# Side-chain edits in a minibinder against Deinococcus heme oxygenase

The target is heme oxygenase from Deinococcus sp. Leaf326, a member of the enzyme family that cleaves heme. The site is a largely helical surface with an adjoining loop, mixing nonpolar patches with basic side chains.

Target sequence: MIMARLKRETQALHGATEARMPVMDPALTRAAYAGLLAQMYALISPLETRLLALGLPASLSLEDRLKTPALRRDLRALGVAVPTERADWLPGDVPAGLGSLYVLEGGTLGGQIISRHLEPRLGLGAGAGLAYFSSYGLQTGPMWKRFAEAMTREVGPEVGDAVVEGARETFLAFGRALDTRPD

Starting binder, 67 residues: METITDDQFLAFYAEFMEAWEDIVAEPEDPEEVAYVRRAKAFLERYRDHFESERSRAIAEALLSLLG

Here is the predicted structure of the unmutated complex.
């Protein structure tokens, strides 16, 4: 099934991408955190614009899953200008786009842990720099469950390889974005 | 009393994150409830016995998440 396949076949890249994110680093400063959010915005904003243009199946409810507004709100709260968009890869078709969305939605699960760590450590409050990492709040589980069910319905075996490749390319794009200098 | 090494914590964390996908999807499933109970017990038992500040910080975030 596509969700088990995605989990199995992207697990190593997911771990490598997480290793490049300094969010759990004890030495993380508010300035470094704001820089990380800027790096994430630079990739996620153009990625979500592309996902909207691809015409993903309505059952995925993409409009309810957009994270660019939360990132923009966080950057404003932290006093950081919205950066230049910097995506060196974007999904070219619907299967690849479904792979990209898997990566973004999987990030909401890790966000629940990250927000619990960051709030006390950096003195961040609700709505003051943690909108993105708060994920969907109490709706995060239900949102993930509905996503997994929709993916299982929408991804047939004929496109499974393309979906997995889209997820892999998305993890790699995150890795490259986190390794580059923020603008 | 015994220290949990960073390698041991990383193994636990990887297992937890794999389970977390199922837990958030089916939080009342008996298997998930049982796993959460075991994960909490492990984290509480070794709360001050994780090798690094990083592992300890992650463990505290997990305890906060699990309530």

All structures and binding effects described here are computed, and none is measured.

At the start, the binder's helix 1 runs along target Lys7, Gln11, Leu109, Ile113 and Trp144. Its helix 3 meets target Met24, Pro26, Ile113, Arg116 and His117. Every edit is in the binder, and each mutant is built on and compared with the template, the best design so far.

## The two contact helices

The first mutant changes valine 24 to glycine and leucine 62 to asparagine. The predicted consequence is greatly weakened binding. Val24 rests against target Gly141 and Trp144, and Leu62 against target Ile113, whereas the mutant has no reliable placement. Both edits remove nonpolar surface, and glycine also destabilizes helices, so either could be responsible.

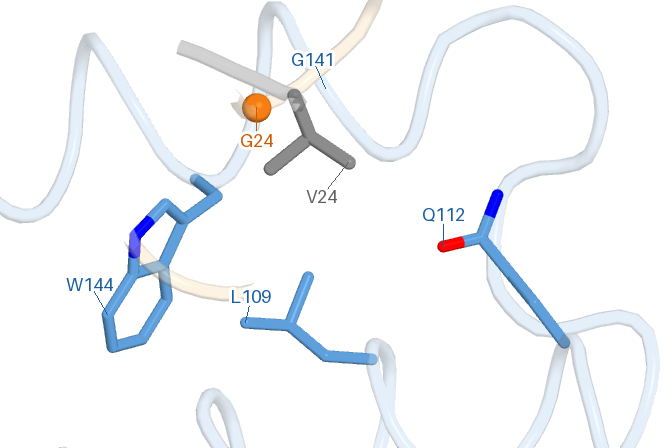
Valine 24 to glycine, overlaid on the template's pose near target Leu109, Gln112, Gly141 and Trp144, with the old side chain gray, the new orange and target residues blue. Dashes in these pictures mark polar contacts in a single prediction; some don't hold up in repeat predictions, and the text doesn't count them.

Glutamate 21 to glutamine with alanine 61 to glutamate is annotated as strongly affinity-reducing in the prediction. Glu21 forms a salt bridge with target Lys7 and lies against Leu109 and Trp144, while Ala61 fits beside target Arg116 and His117. The mutant's binding mode is unresolved. Losing the charge pair or crowding position 61 may explain this.

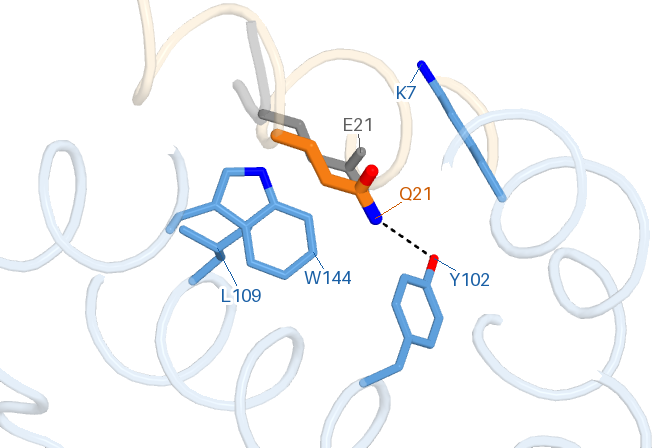
Glutamate 21 to glutamine, with target Lys7, Tyr102, Leu109 and Trp144.

## The helix 1 face

Glutamate 18 to alanine is flagged as a predicted affinity gain. Glu18 touches target Lys7 and hydrogen-bonds to target Gln11, whereas Ala18 keeps only a backbone hydrogen bond to Lys7. The lost contacts do not explain a gain, although alanine favors helices and avoids the cost of desolvating a carboxylate. This mutant becomes the template.

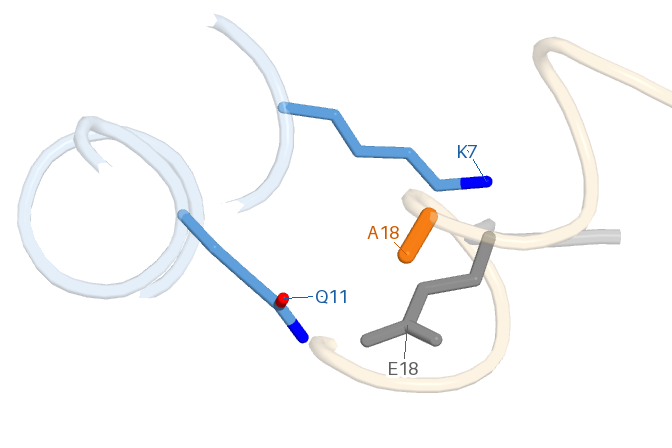
Glutamate 18 to alanine, with target Lys7 and Gln11.

For tyrosine 13 to methionine, the modelled consequence is much weaker binding. Tyr13 leans on target Ile113, but Met13 finds no lasting partner. Binder Trp20 loses its hydrogen bond to target Gln112, the salt bridge to target Lys7 passes from Asp22 to Glu21, and Ser64 gains hydrogen bonds to target Arg116. These scattered changes suggest that the rigid ring helps seat the binder.

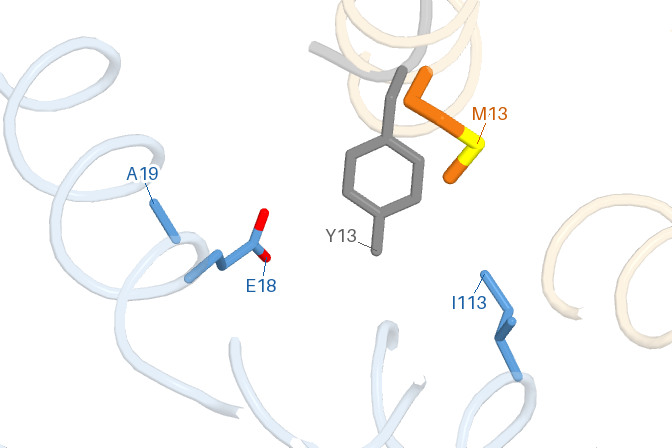
Tyrosine 13 to methionine, with target Glu18, Ala19 and Ile113.

Tyrosine 13 to leucine with alanine 14 to leucine is annotated as sharply reducing computed affinity. Tyr13's contact with target Ile113 and Ala14's light touch on target Gln11 give way to an uncertain pose. The result again fits a need for the ring, though Leu14 may also be too large.

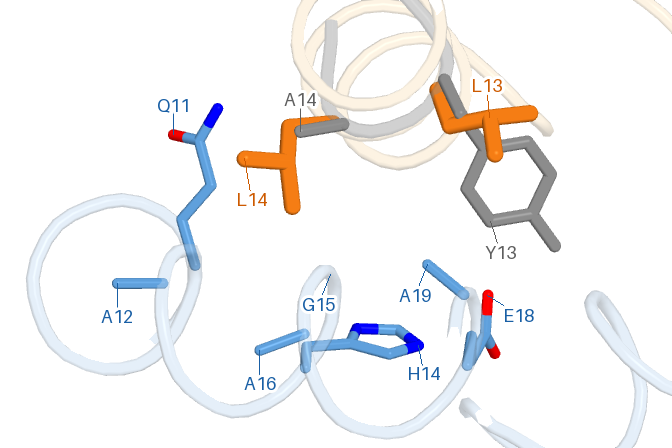
Tyrosine 13 and alanine 14 to leucine, overlaid on the template's pose near target Gln11, His14, Gly15, Glu18 and Ala19.

Alanine 14 to valine with glutamate 53 to alanine is flagged for an expected gain in affinity. Val14 settles against target Gln11, which alanine only grazes, and reaches Gly15. Ala53 retains little of glutamate's contact with target Pro26. Valine plausibly fills a shallow gap, but neither edit is tested alone. Both enter the template.

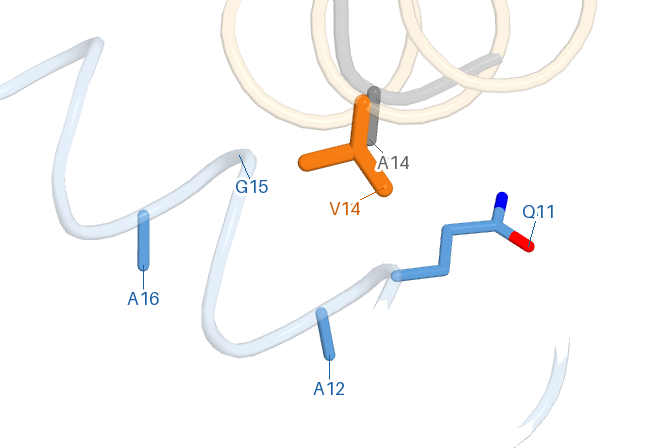
Alanine 14 to valine, with target Gln11, Ala12, Gly15 and Ala16.

The predicted consequence of phenylalanine 16 to asparagine is severely weakened binding. Phe16 only brushes target Ile113, yet the mutant cannot be placed with confidence. So light a contact hardly explains the loss, and the ring may instead support the binder's own fold.

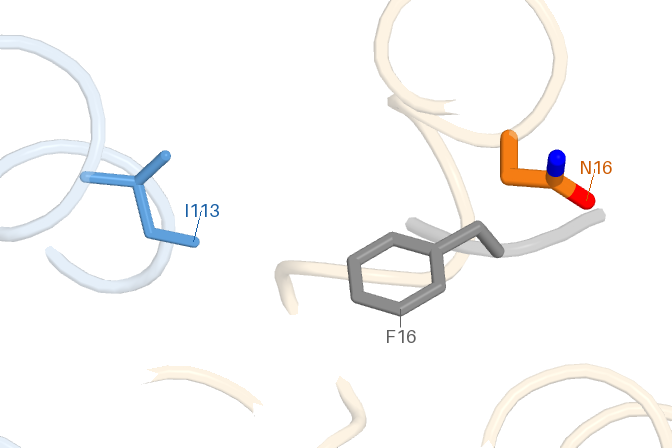
Phenylalanine 16 to asparagine, with target Ile113.

## Helix 3 and the neighboring helices

Serine 64 to aspartate is annotated as roughly affinity-neutral in the model. Asp64 keeps serine's contact with target Arg116 and adds a salt bridge, while binder Met17 reaches target Leu109. Competition from water may cancel the benefit of the charge pair. The template keeps serine.

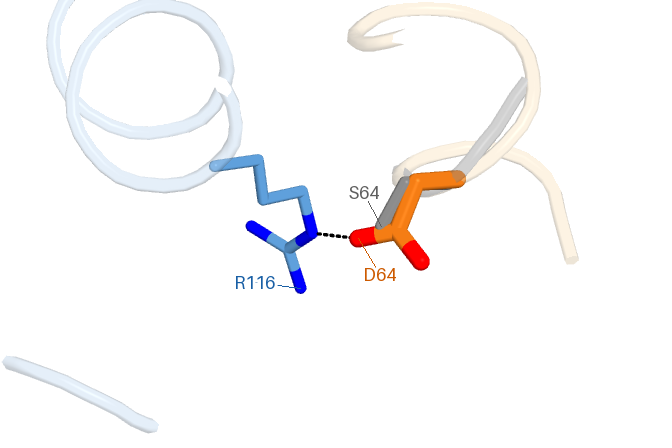
Serine 64 to aspartate, with target Arg116.

Phenylalanine 16 to leucine with methionine 17 to serine is flagged as a large predicted affinity loss. Both original residues meet target Ile113, Met17 more fully, and no dependable pose emerges without them. Reduced nonpolar bulk is a likely cause, though the two edits cannot be separated.

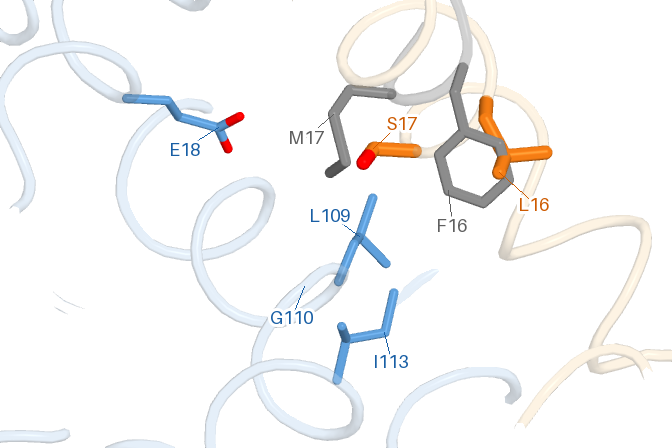
Methionine 17 to serine and phenylalanine 16 to leucine, with target Glu18, Leu109, Gly110 and Ile113.

With arginine 45 to lysine, the computed consequence is essentially preserved binding. Neither side chain at this helix 2 position engages the target steadily, and the charge is unchanged. The edit is not carried forward.

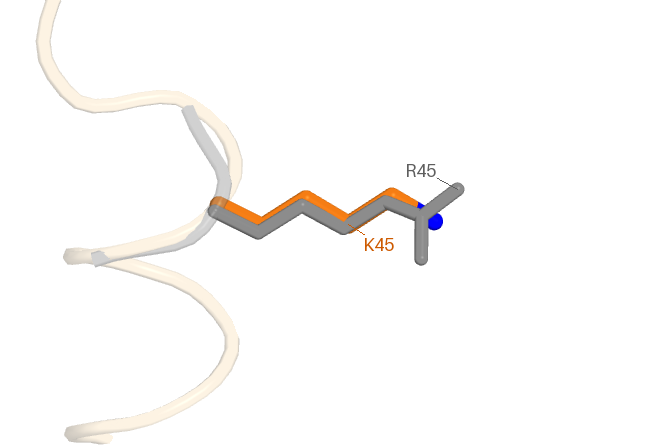
Arginine 45 to lysine, with no target residue near enough to draw.

Isoleucine 58 to threonine is annotated as having little effect on predicted affinity. Both branched side chains rest on target Met24. Binder Met17, Ser64 and Leu65 pick up contacts with target Leu109, Arg116 and Gln112, respectively, while Arg54 leaves target Arg20. The position seems to tolerate some polarity, and the template keeps isoleucine.

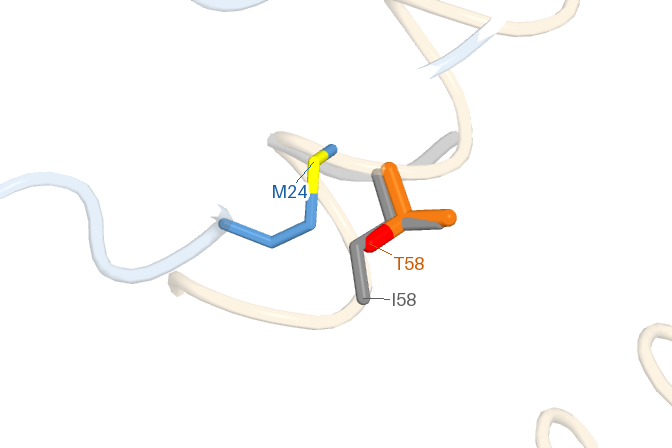
Isoleucine 58 to threonine, with target Met24.

Leucine 62 to isoleucine is flagged as a modelled affinity gain. Both isomers contact target Ile113. Binder Met17 now reaches target Leu109 and Leu65 reaches target Gln112, while Tyr13 leaves Ile113. The altered branching may improve the fit, but the same new contacts appear in a neutral mutant and cannot alone explain the gain. Ile62 joins the template.

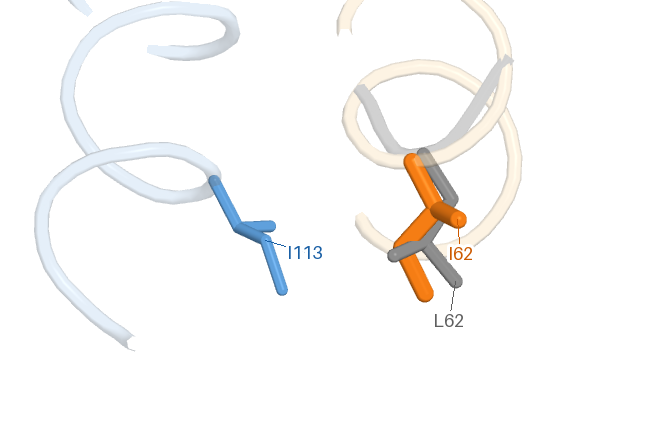
Leucine 62 to isoleucine, with target Ile113.

For alanine 25 to isoleucine with leucine 65 to arginine, the expected consequence is far weaker binding. Ala25 sits against target Lys145 and Leu65 against target Gln112 and Arg116, but the mutant adopts no well-defined pose. Crowding at position 25 and repulsion between Arg65 and target Arg116 are both plausible.

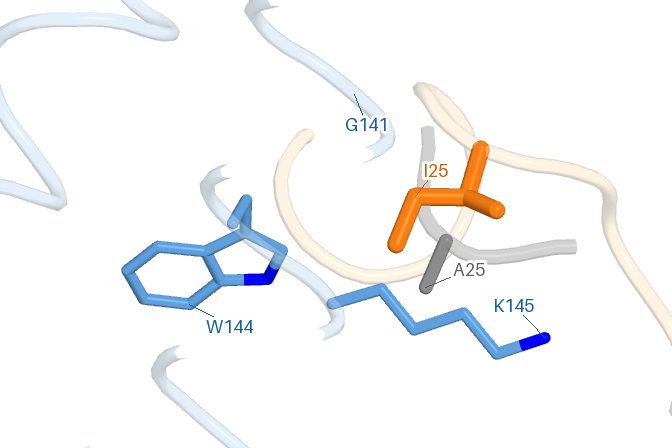
Alanine 25 to isoleucine, with target Gly141, Trp144 and Lys145.

Arginine 54 to phenylalanine is annotated as strongly lowering predicted affinity. Arg54 hydrogen-bonds to the backbone of target Ala19 and Met21 and lies against Met24. Phe54 contacts target Ala19, Met24 and Asp25 but cannot donate hydrogen bonds, so nonpolar contact appears a poor substitute here.

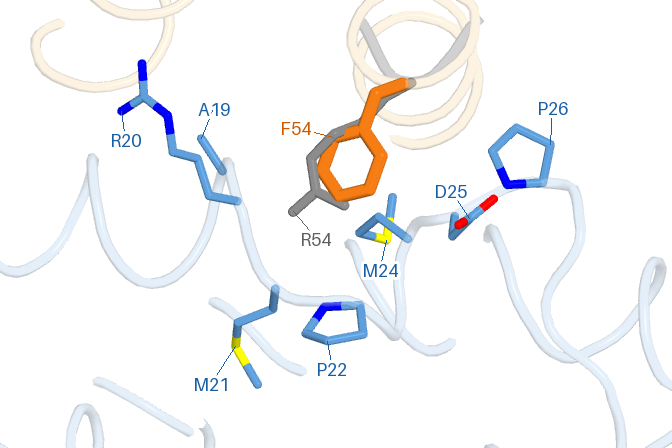
Arginine 54 to phenylalanine, with target Ala19 through Pro26.

Valine 24 to phenylalanine with alanine 61 to phenylalanine is flagged as a major computed affinity loss. Val24 nestles among target Leu109, Gly141 and Trp144, and Ala61 among target Ile113, Arg116 and His117. The mutant's placement is uncertain, perhaps because one or both rings overfill these spaces.

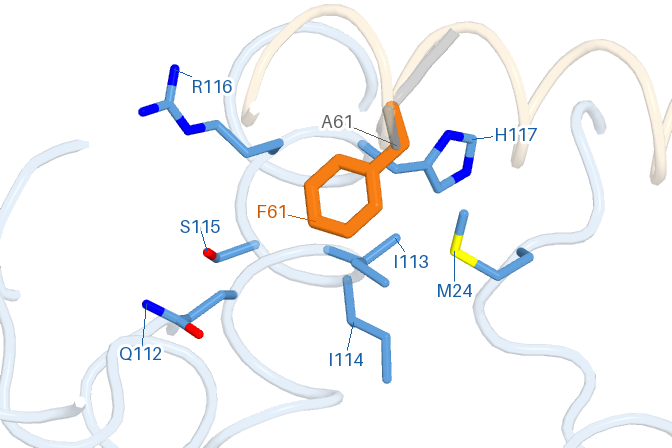
Alanine 61 to phenylalanine, overlaid on the template's pose near target Met24 and Gln112 through His117.

## The assembled interface

The best design overall combines alanine 14 to valine, glutamate 18 to alanine, glutamate 53 to alanine and leucine 62 to isoleucine. It is predicted to bind far better than the starting design, with a confidently modelled interface.

Final binder: METITDDQFLAFYVEFMAAWEDIVAEPEDPEEVAYVRRAKAFLERYRDHFESARSRAIAEAILSLLG

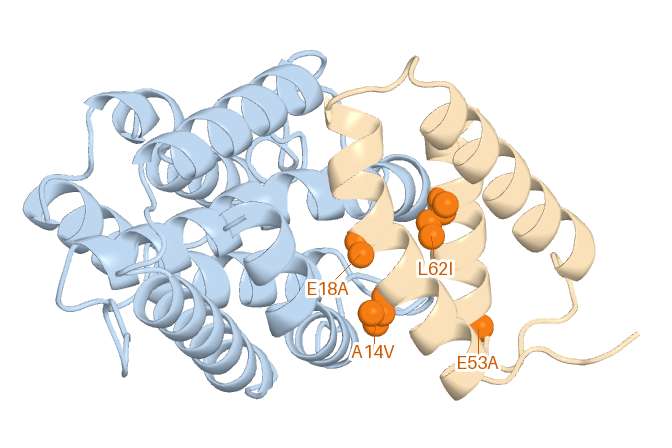
The final complex, with the target pale blue, the binder pale orange and side chains that differ from the start as orange spheres.

The predictions favor nonpolar cover for target Leu109, Ile113 and Trp144, supplied by binder Phe16, Met17, Val24, Ala61 and Ile62. They also favor Tyr13, which in the final model hydrogen-bonds to target Glu18, and alanine at position 18. Val14 with Ala53 is preferred as a pair.

Polar contacts surround this patch. Binder Arg54 bonds to the target backbone and Trp20 to target Gln112. Glu21 hydrogen-bonds to target Tyr102 and Trp144, while Asp22 and Glu26 pair with target Lys7 and Lys145. Positions 45, 58 and 64 tolerate the modest edits tested.

The clearest changes to avoid are methionine at 13, asparagine at 16 and phenylalanine at 54. On the weaker evidence of paired edits, the predictions also favor keeping Met17, Glu21 and Leu65, a mid-sized nonpolar residue at 24, and small side chains at 25 and 61.